The target is small ribosomal subunit protein uS10 from Enterococcus faecalis.

Target sequence: MAKQKIRIRLKAYEHRILDQSADKIVETAKRTGADVSGPIPLPTERSLYTVIRATHKYKDSREQFEMRTHKRLIDIVNPTPKTVDALMKLDLPSGVNIEIKL

Starting minibinder sequence: SPYEDEFERLFEAYFMLERELRLLRESGAPDEAVRSTAARIRAVQRRMREVKRLLWEEVRAAQ

Structure prediction before any mutation:
Amino acid sequence: MAKQKIRIRLKAYEHRILDQSADKIVETAKRTGADVSGPIPLPTERSLYTVIRATHKYKDSREQFEMRTHKRLIDIVNPTPKTVDALMKLDLPSGVNIEIKL
Amino acid sequence: SPYEDEFERLFEAYFMLERELRLLRESGAPDEAVRSTAARIRAVQRRMREVKRLLWEEVRAAQ
């Protein structure tokens, strides 16, 4: 295929910062001349976390909590060099994980 | 990509440290413990920014 595509998967435990970040990516890509598909919500993933308390007096104390991971998919078609440079400079919250596939 | 694996580990570390910081504050922990945890959060955030840059560098190199 002569056209290039960048596939971005965003993950966050808070949907608000996830959607804000997705919107920033879409806006930035469009502004630089690329075509954008998404953001498409992907199925929410559930994670169970077990935390073991400090080993001093309460050696076997455990706490469990569930976190939901919200996910969005964005496809950027025909990115320009300006598109990639702008996305590199985009300041996303630390609470947002990004995966990039070509 | 090894940077994607590192970023995922940093993301989880950031979340767990932020949770630890909240618990320390709620328990009235000494200021030094709070500051130490906050400093680790900032270090993780700095590395996350660098790894994100490296991920995009890989994208740019592939074009």

All structures and binding effects described here are computed rather than measured.

The first candidate puts alanine in place of Met48, which lies on the binder's second helix and rests against target Ser94. Predicted binding is about the same as for the starting design, which remains the incumbent. The alanine keeps no steady contact with the target, suggesting that methionine gains little from lying against this small polar residue.

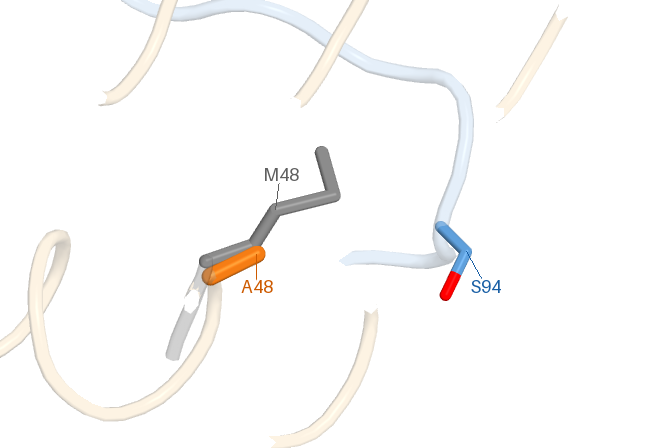
Alanine in place of binder Met48 near target Ser94, with the old side chain in gray, the new one in orange and the target in blue. Only one of the repeated predictions is pictured each time, with dashes for its possible hydrogen bonds; the discussion ignores those that don't recur across predictions.

Alanine in place of Gln63 shortens the binder's C-terminal residue, which leans on target Gln4. The calculation has no real preference, and the edit is not kept. Alanine only grazes target Gln4 and Val84, so the glutamine's contact appears dispensable.

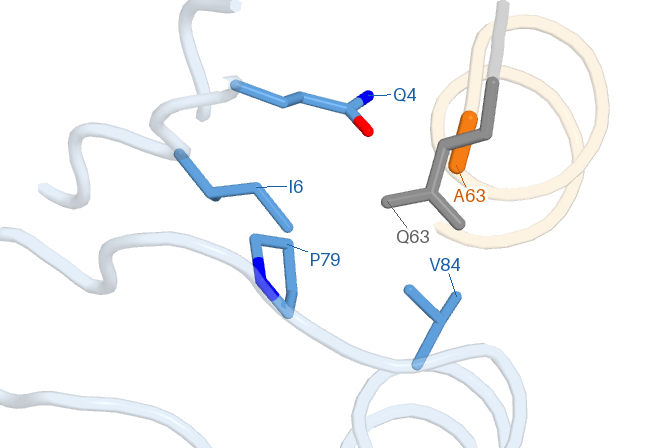
Alanine in place of binder Gln63, with target Gln4, Ile6, Pro79 and Val84.

On the binder's first helix, asparagine in place of Glu4 changes a residue that hydrogen bonds to the backbone of target Ile100. The modelled interaction gets much stronger, and this candidate becomes the incumbent. Asn4 keeps the backbone bond and also packs against target Glu99. Nearby, binder Glu8 no longer sits close to that glutamate and forms a salt bridge with target Lys11. The likely explanation is that a neutral amide can still bond to the target's strand while easing the repulsion around its acidic Glu99.

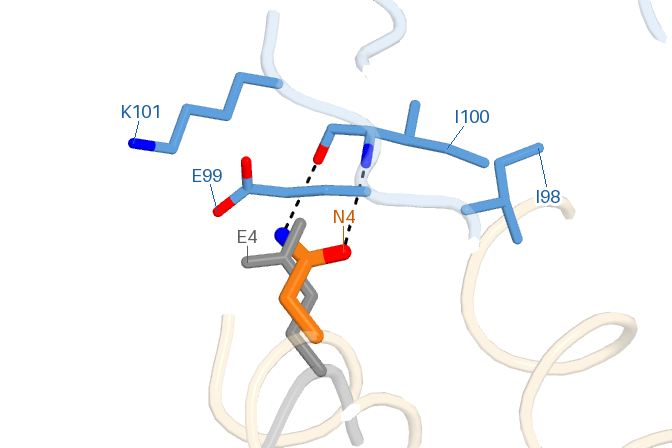
Asparagine in place of binder Glu4, with target Ile98, Glu99, Ile100 and Lys101.

The next candidate has leucine in place of Phe11, a first-helix residue whose ring lies against target Tyr13, Gly95, Val96 and Asn97. It is a far poorer predicted binder than the incumbent and is dropped. Leucine reaches the same patch except for Val96, and binder Phe15 loses its contacts with target Phe65 and Met67. A broad, flat ring probably covers this surface in a way that a smaller, branched side chain cannot, although both are hydrophobic.

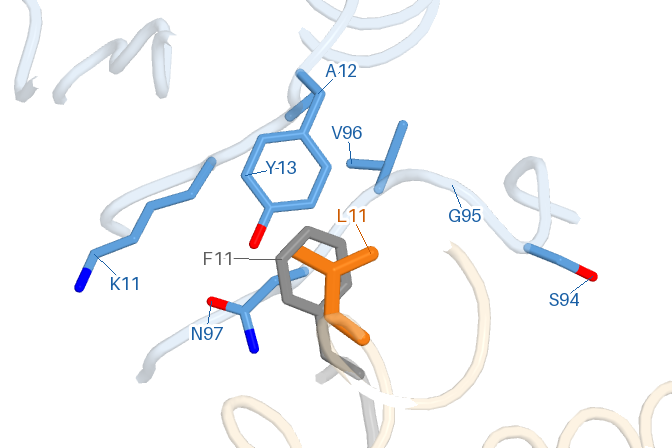
Leucine in place of binder Phe11, with target residues including Tyr13, Gly95, Val96 and Asn97.

One turn along the helix, histidine in place of Phe15 alters the binder ring that touches target Tyr13, Phe65 and Met67. Predicted binding hardly moves, and the incumbent stands. Histidine retains only the Tyr13 contact, which suggests that reaching the other two hydrophobic residues from here brings little net benefit.

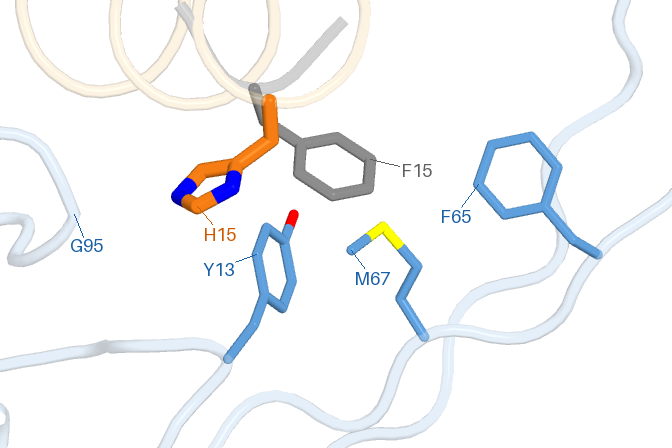
Histidine in place of binder Phe15, with target Tyr13, Phe65, Met67 and Gly95.

Glutamine in place of Met48 returns to the binder position that rests on target Ser94. The edit is predicted to improve binding and joins Asn4 in the incumbent. Glutamine still packs against the serine, and now hydrogen bonds to both its side chain and its backbone. With a reach similar to methionine's, it probably gains by offering this loop polar partners that neither methionine nor alanine supplies. Elsewhere, binder Glu8 and Phe11 settle against target Lys11.

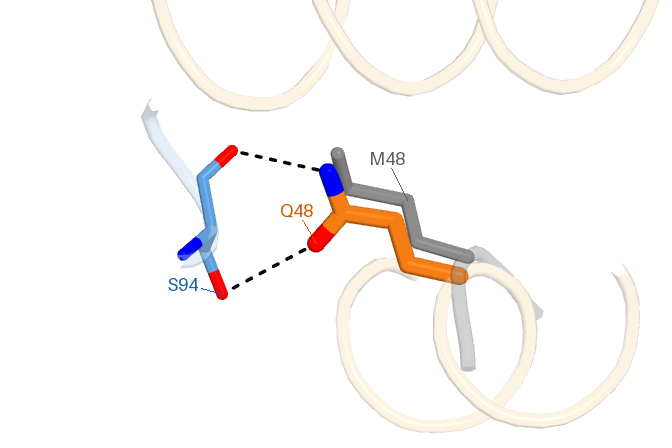
Glutamine in place of binder Met48, with target Ser94.

Further along the binder's second helix, phenylalanine in place of Glu57 changes a residue that lies against target Met88. The modelled interaction is essentially unchanged, so Glu57 stays. Although an aromatic ring can pair well with methionine, this one only brushes Met88, apparently too lightly to matter.

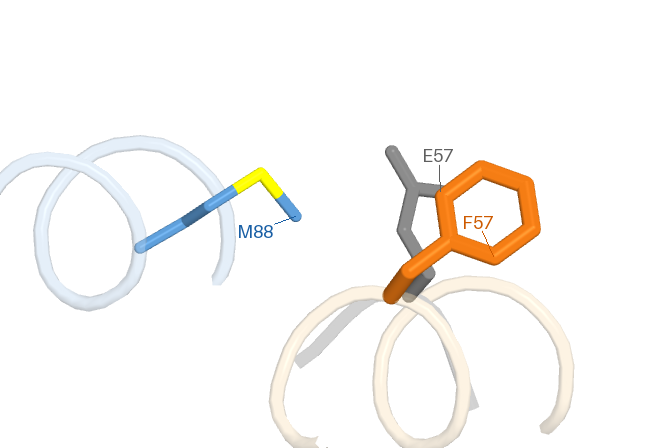
Phenylalanine in place of binder Glu57, with target Met88.

Leucine in place of Gln63 revisits the binder's C-terminus, which in the incumbent touches target Val84. The calculation neither favors nor disfavors the edit, and it is left out. Leucine lies against target Gln4 and Pro79 instead. Since alanine is also neutral here, this end of the chain seems to contribute little wherever it settles.

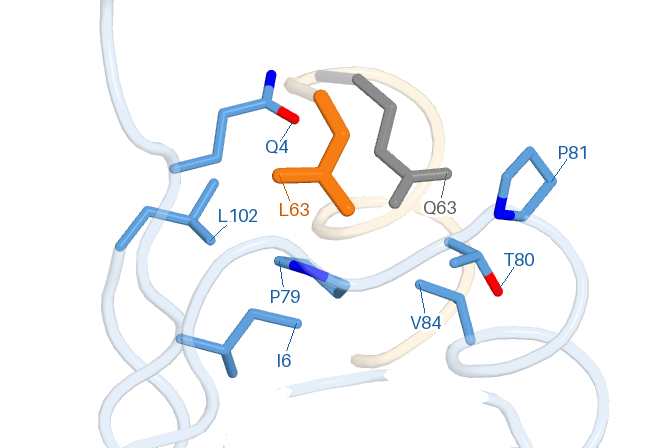
Leucine in place of binder Gln63, with target residues including Gln4, Pro79 and Val84.

Aspartate in place of Glu8 shortens a first-helix residue that packs and forms a salt bridge with target Lys11, and shares a backbone hydrogen bond with target Asn97. This is predicted to weaken binding, and the incumbent keeps glutamate. Aspartate preserves the salt bridge but loses the packing and the hydrogen bond. Charge alone therefore seems insufficient: glutamate's extra methylene probably lets it lie along the lysine while pairing with it.

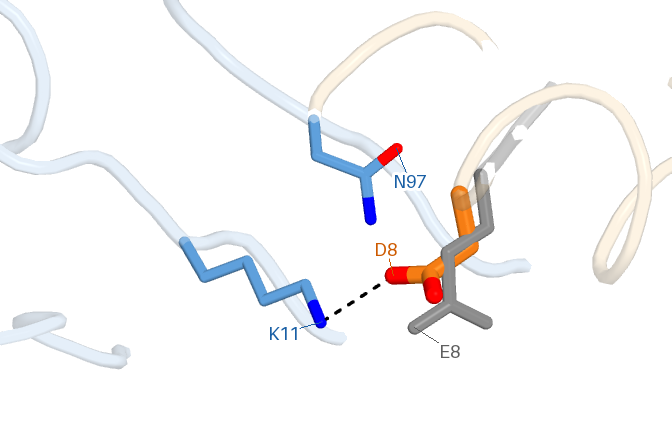
Aspartate in place of binder Glu8, with target Lys11 and Asn97.

Another candidate carries serine in place of Arg19, a first-helix residue that forms a salt bridge with target Glu63 and rests on target Phe65. As a predicted binder it is level with the incumbent, which stays. Serine gives up both contacts and only skims target Tyr49, while binder Phe15 and Met16 come to rest on that tyrosine. Those contacts may compensate, or the salt bridge may simply be worth little.

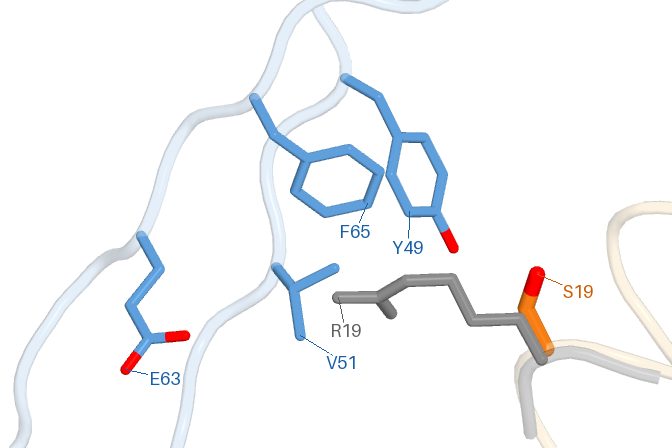
Serine in place of binder Arg19, with target Tyr49, Val51, Glu63 and Phe65.

Leucine in place of Arg19 sets a hydrophobic side chain where the binder meets target Glu63 and Phe65. No appreciable change in binding is predicted, and arginine is retained. Leucine keeps the Phe65 contact without the salt bridge. Taken with serine, this suggests that the charge pair is dispensable, as solvent-exposed ones often are.

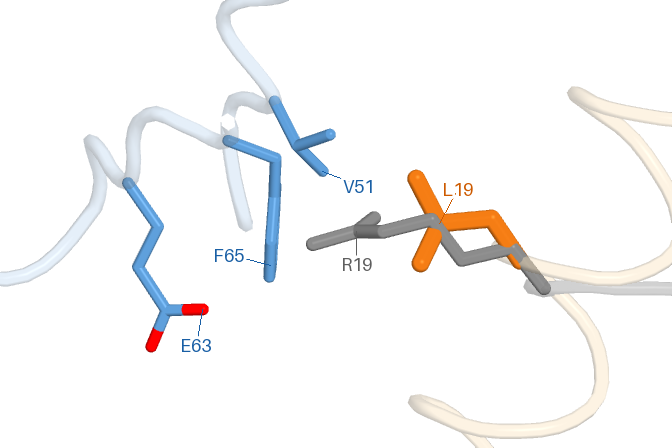
Leucine in place of binder Arg19, with target Val51, Glu63 and Phe65.

On the second helix, leucine in place of Arg53 replaces a binder residue that scarcely reaches target Met88. The modelled interaction is about as strong as before, and the edit is not adopted. Leucine does pack against Met88, but binder Lys52 loses a hydrogen bond to that residue's backbone, so a small gain and a small loss may cancel.

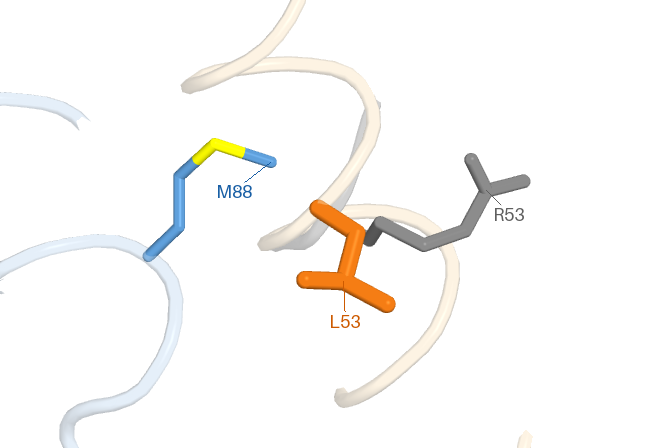
Leucine in place of binder Arg53, with target Met88.

Aspartate in place of Ala62 adds a charge at the end of the binder's second helix, where alanine makes only glancing contact with target Leu102. Computed binding stays about the same, and so does the choice of incumbent. Aspartate lies against Leu102, but a carboxylate presumably has little to gain from a hydrophobic side chain.

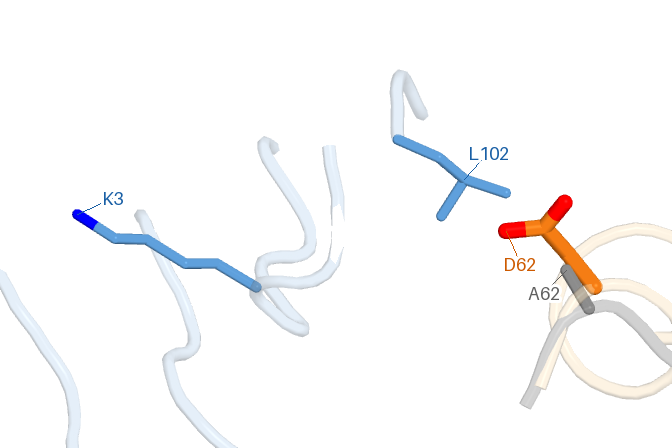
Aspartate in place of binder Ala62, with target Lys3 and Leu102.

Asparagine in place of Phe7 exchanges a first-helix ring that lies on target Asn97 and Ile98 for a small amide. The calculation rates the two designs alike, and Phe7 remains. Asparagine hydrogen bonds to the backbone of target Ile98, which may make up for the lost packing. This stretch of strand seems to accept either kind of contact.

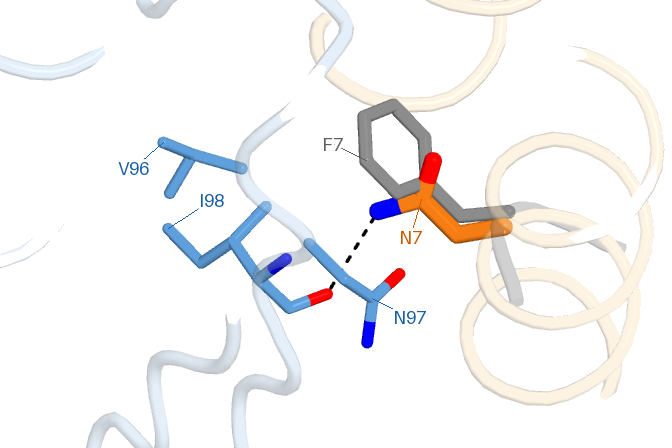
Asparagine in place of binder Phe7, with target Val96, Asn97 and Ile98.

Histidine in place of Gln48 changes the binder residue that packs against target Ser94 and bonds to its side chain and backbone. The edit is strongly disfavored by the calculation and is discarded. Histidine still touches the serine and finds a hydrogen bond to the backbone of target Val96, but the bonds to Ser94 are gone, including that from binder Gln45. The rigid ring probably cannot place its polar atoms as glutamine does. Because even alanine matches methionine here, so large a drop may also reflect a poor steric fit.

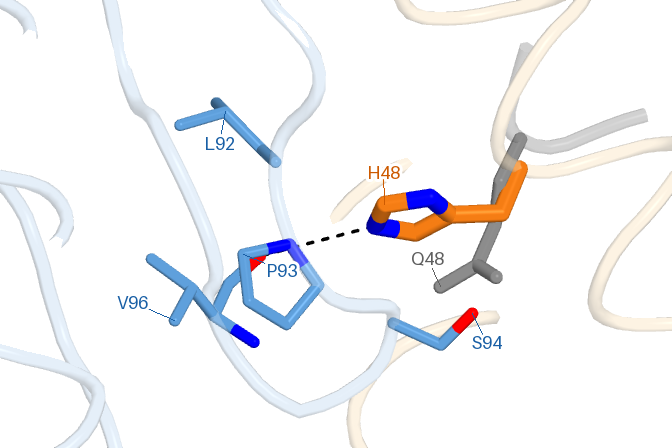
Histidine in place of binder Gln48, with target Leu92, Pro93, Ser94 and Val96.

Asparagine in place of Phe15 puts a small polar residue where the binder's ring meets target Tyr13, Phe65 and Met67. This candidate is a slightly better predicted binder and becomes the incumbent. Asparagine touches only Tyr13, as histidine does with no gain, so the contacts do not explain its small advantage.

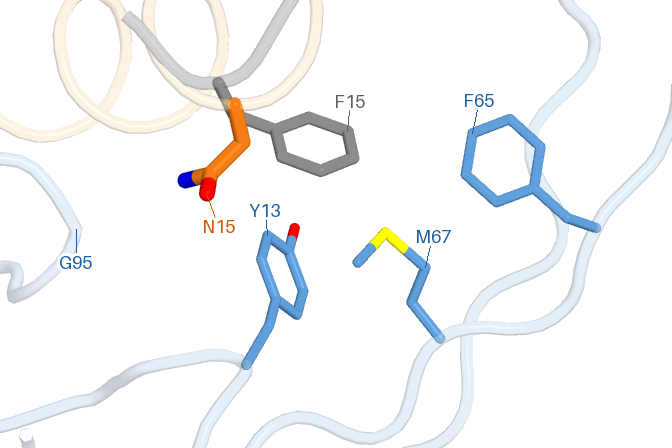
Asparagine in place of binder Phe15, with target Tyr13, Phe65, Met67 and Gly95.

The best design overall carries asparagine in place of Glu4, asparagine in place of Phe15 and glutamine in place of Met48. It is a far better predicted binder than the starting design, and its interface is modelled with confidence.

Final sequence: SPYNDEFERLFEAYNMLERELRLLRESGAPDEAVRSTAARIRAVQRRQREVKRLLWEEVRAAQ

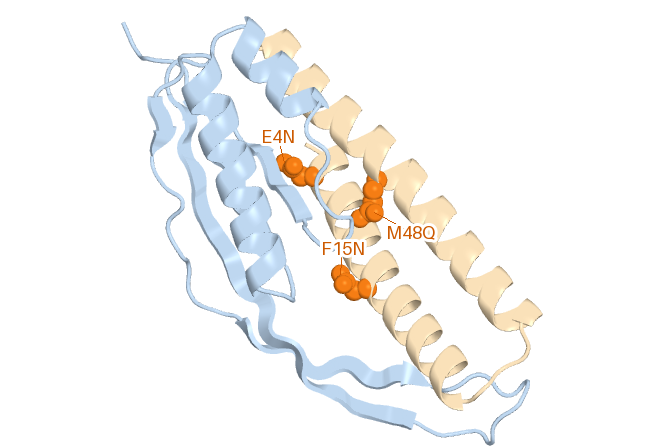
The whole final complex, with the target in pale blue, the binder in pale orange and the side chains that differ from the start as orange spheres.

On the binder's first helix, the predictions favor a neutral amide at position 4, bonding to the backbone of target Ile100 without bringing negative charge to target Glu99. They favor glutamate at position 8, long enough to both pack and pair with target Lys11, and phenylalanine at position 11, spread across target Lys11 to Tyr13 and Gly95 to Asn97. Position 15 needs no aromatic ring, and asparagine is slightly preferred.

On the second helix, they favor glutamine at position 48, which joins binder Gln45 in hydrogen bonding to target Ser94. Binder Trp56 covers target Ile8, Leu87, Met88 and Ile100, and binder Val59 meets target Ile6, Val84 and Leu102. Flanking this hydrophobic patch, binder Lys52 bonds to the backbone of target Leu90 and binder Arg60 pairs with target Asp85. No candidate edits positions 45, 52, 56, 59 or 60, so the case for keeping them rests on their modelled contacts alone.

Binder positions 7, 19, 53, 57, 62 and 63 tolerate the edits tried without predicted gain, including added hydrophobic bulk near target Met88. What the predictions advise against is an acid at position 4, the shorter aspartate at position 8 and, most strongly among the edits tried, leucine at position 11 or histidine at position 48.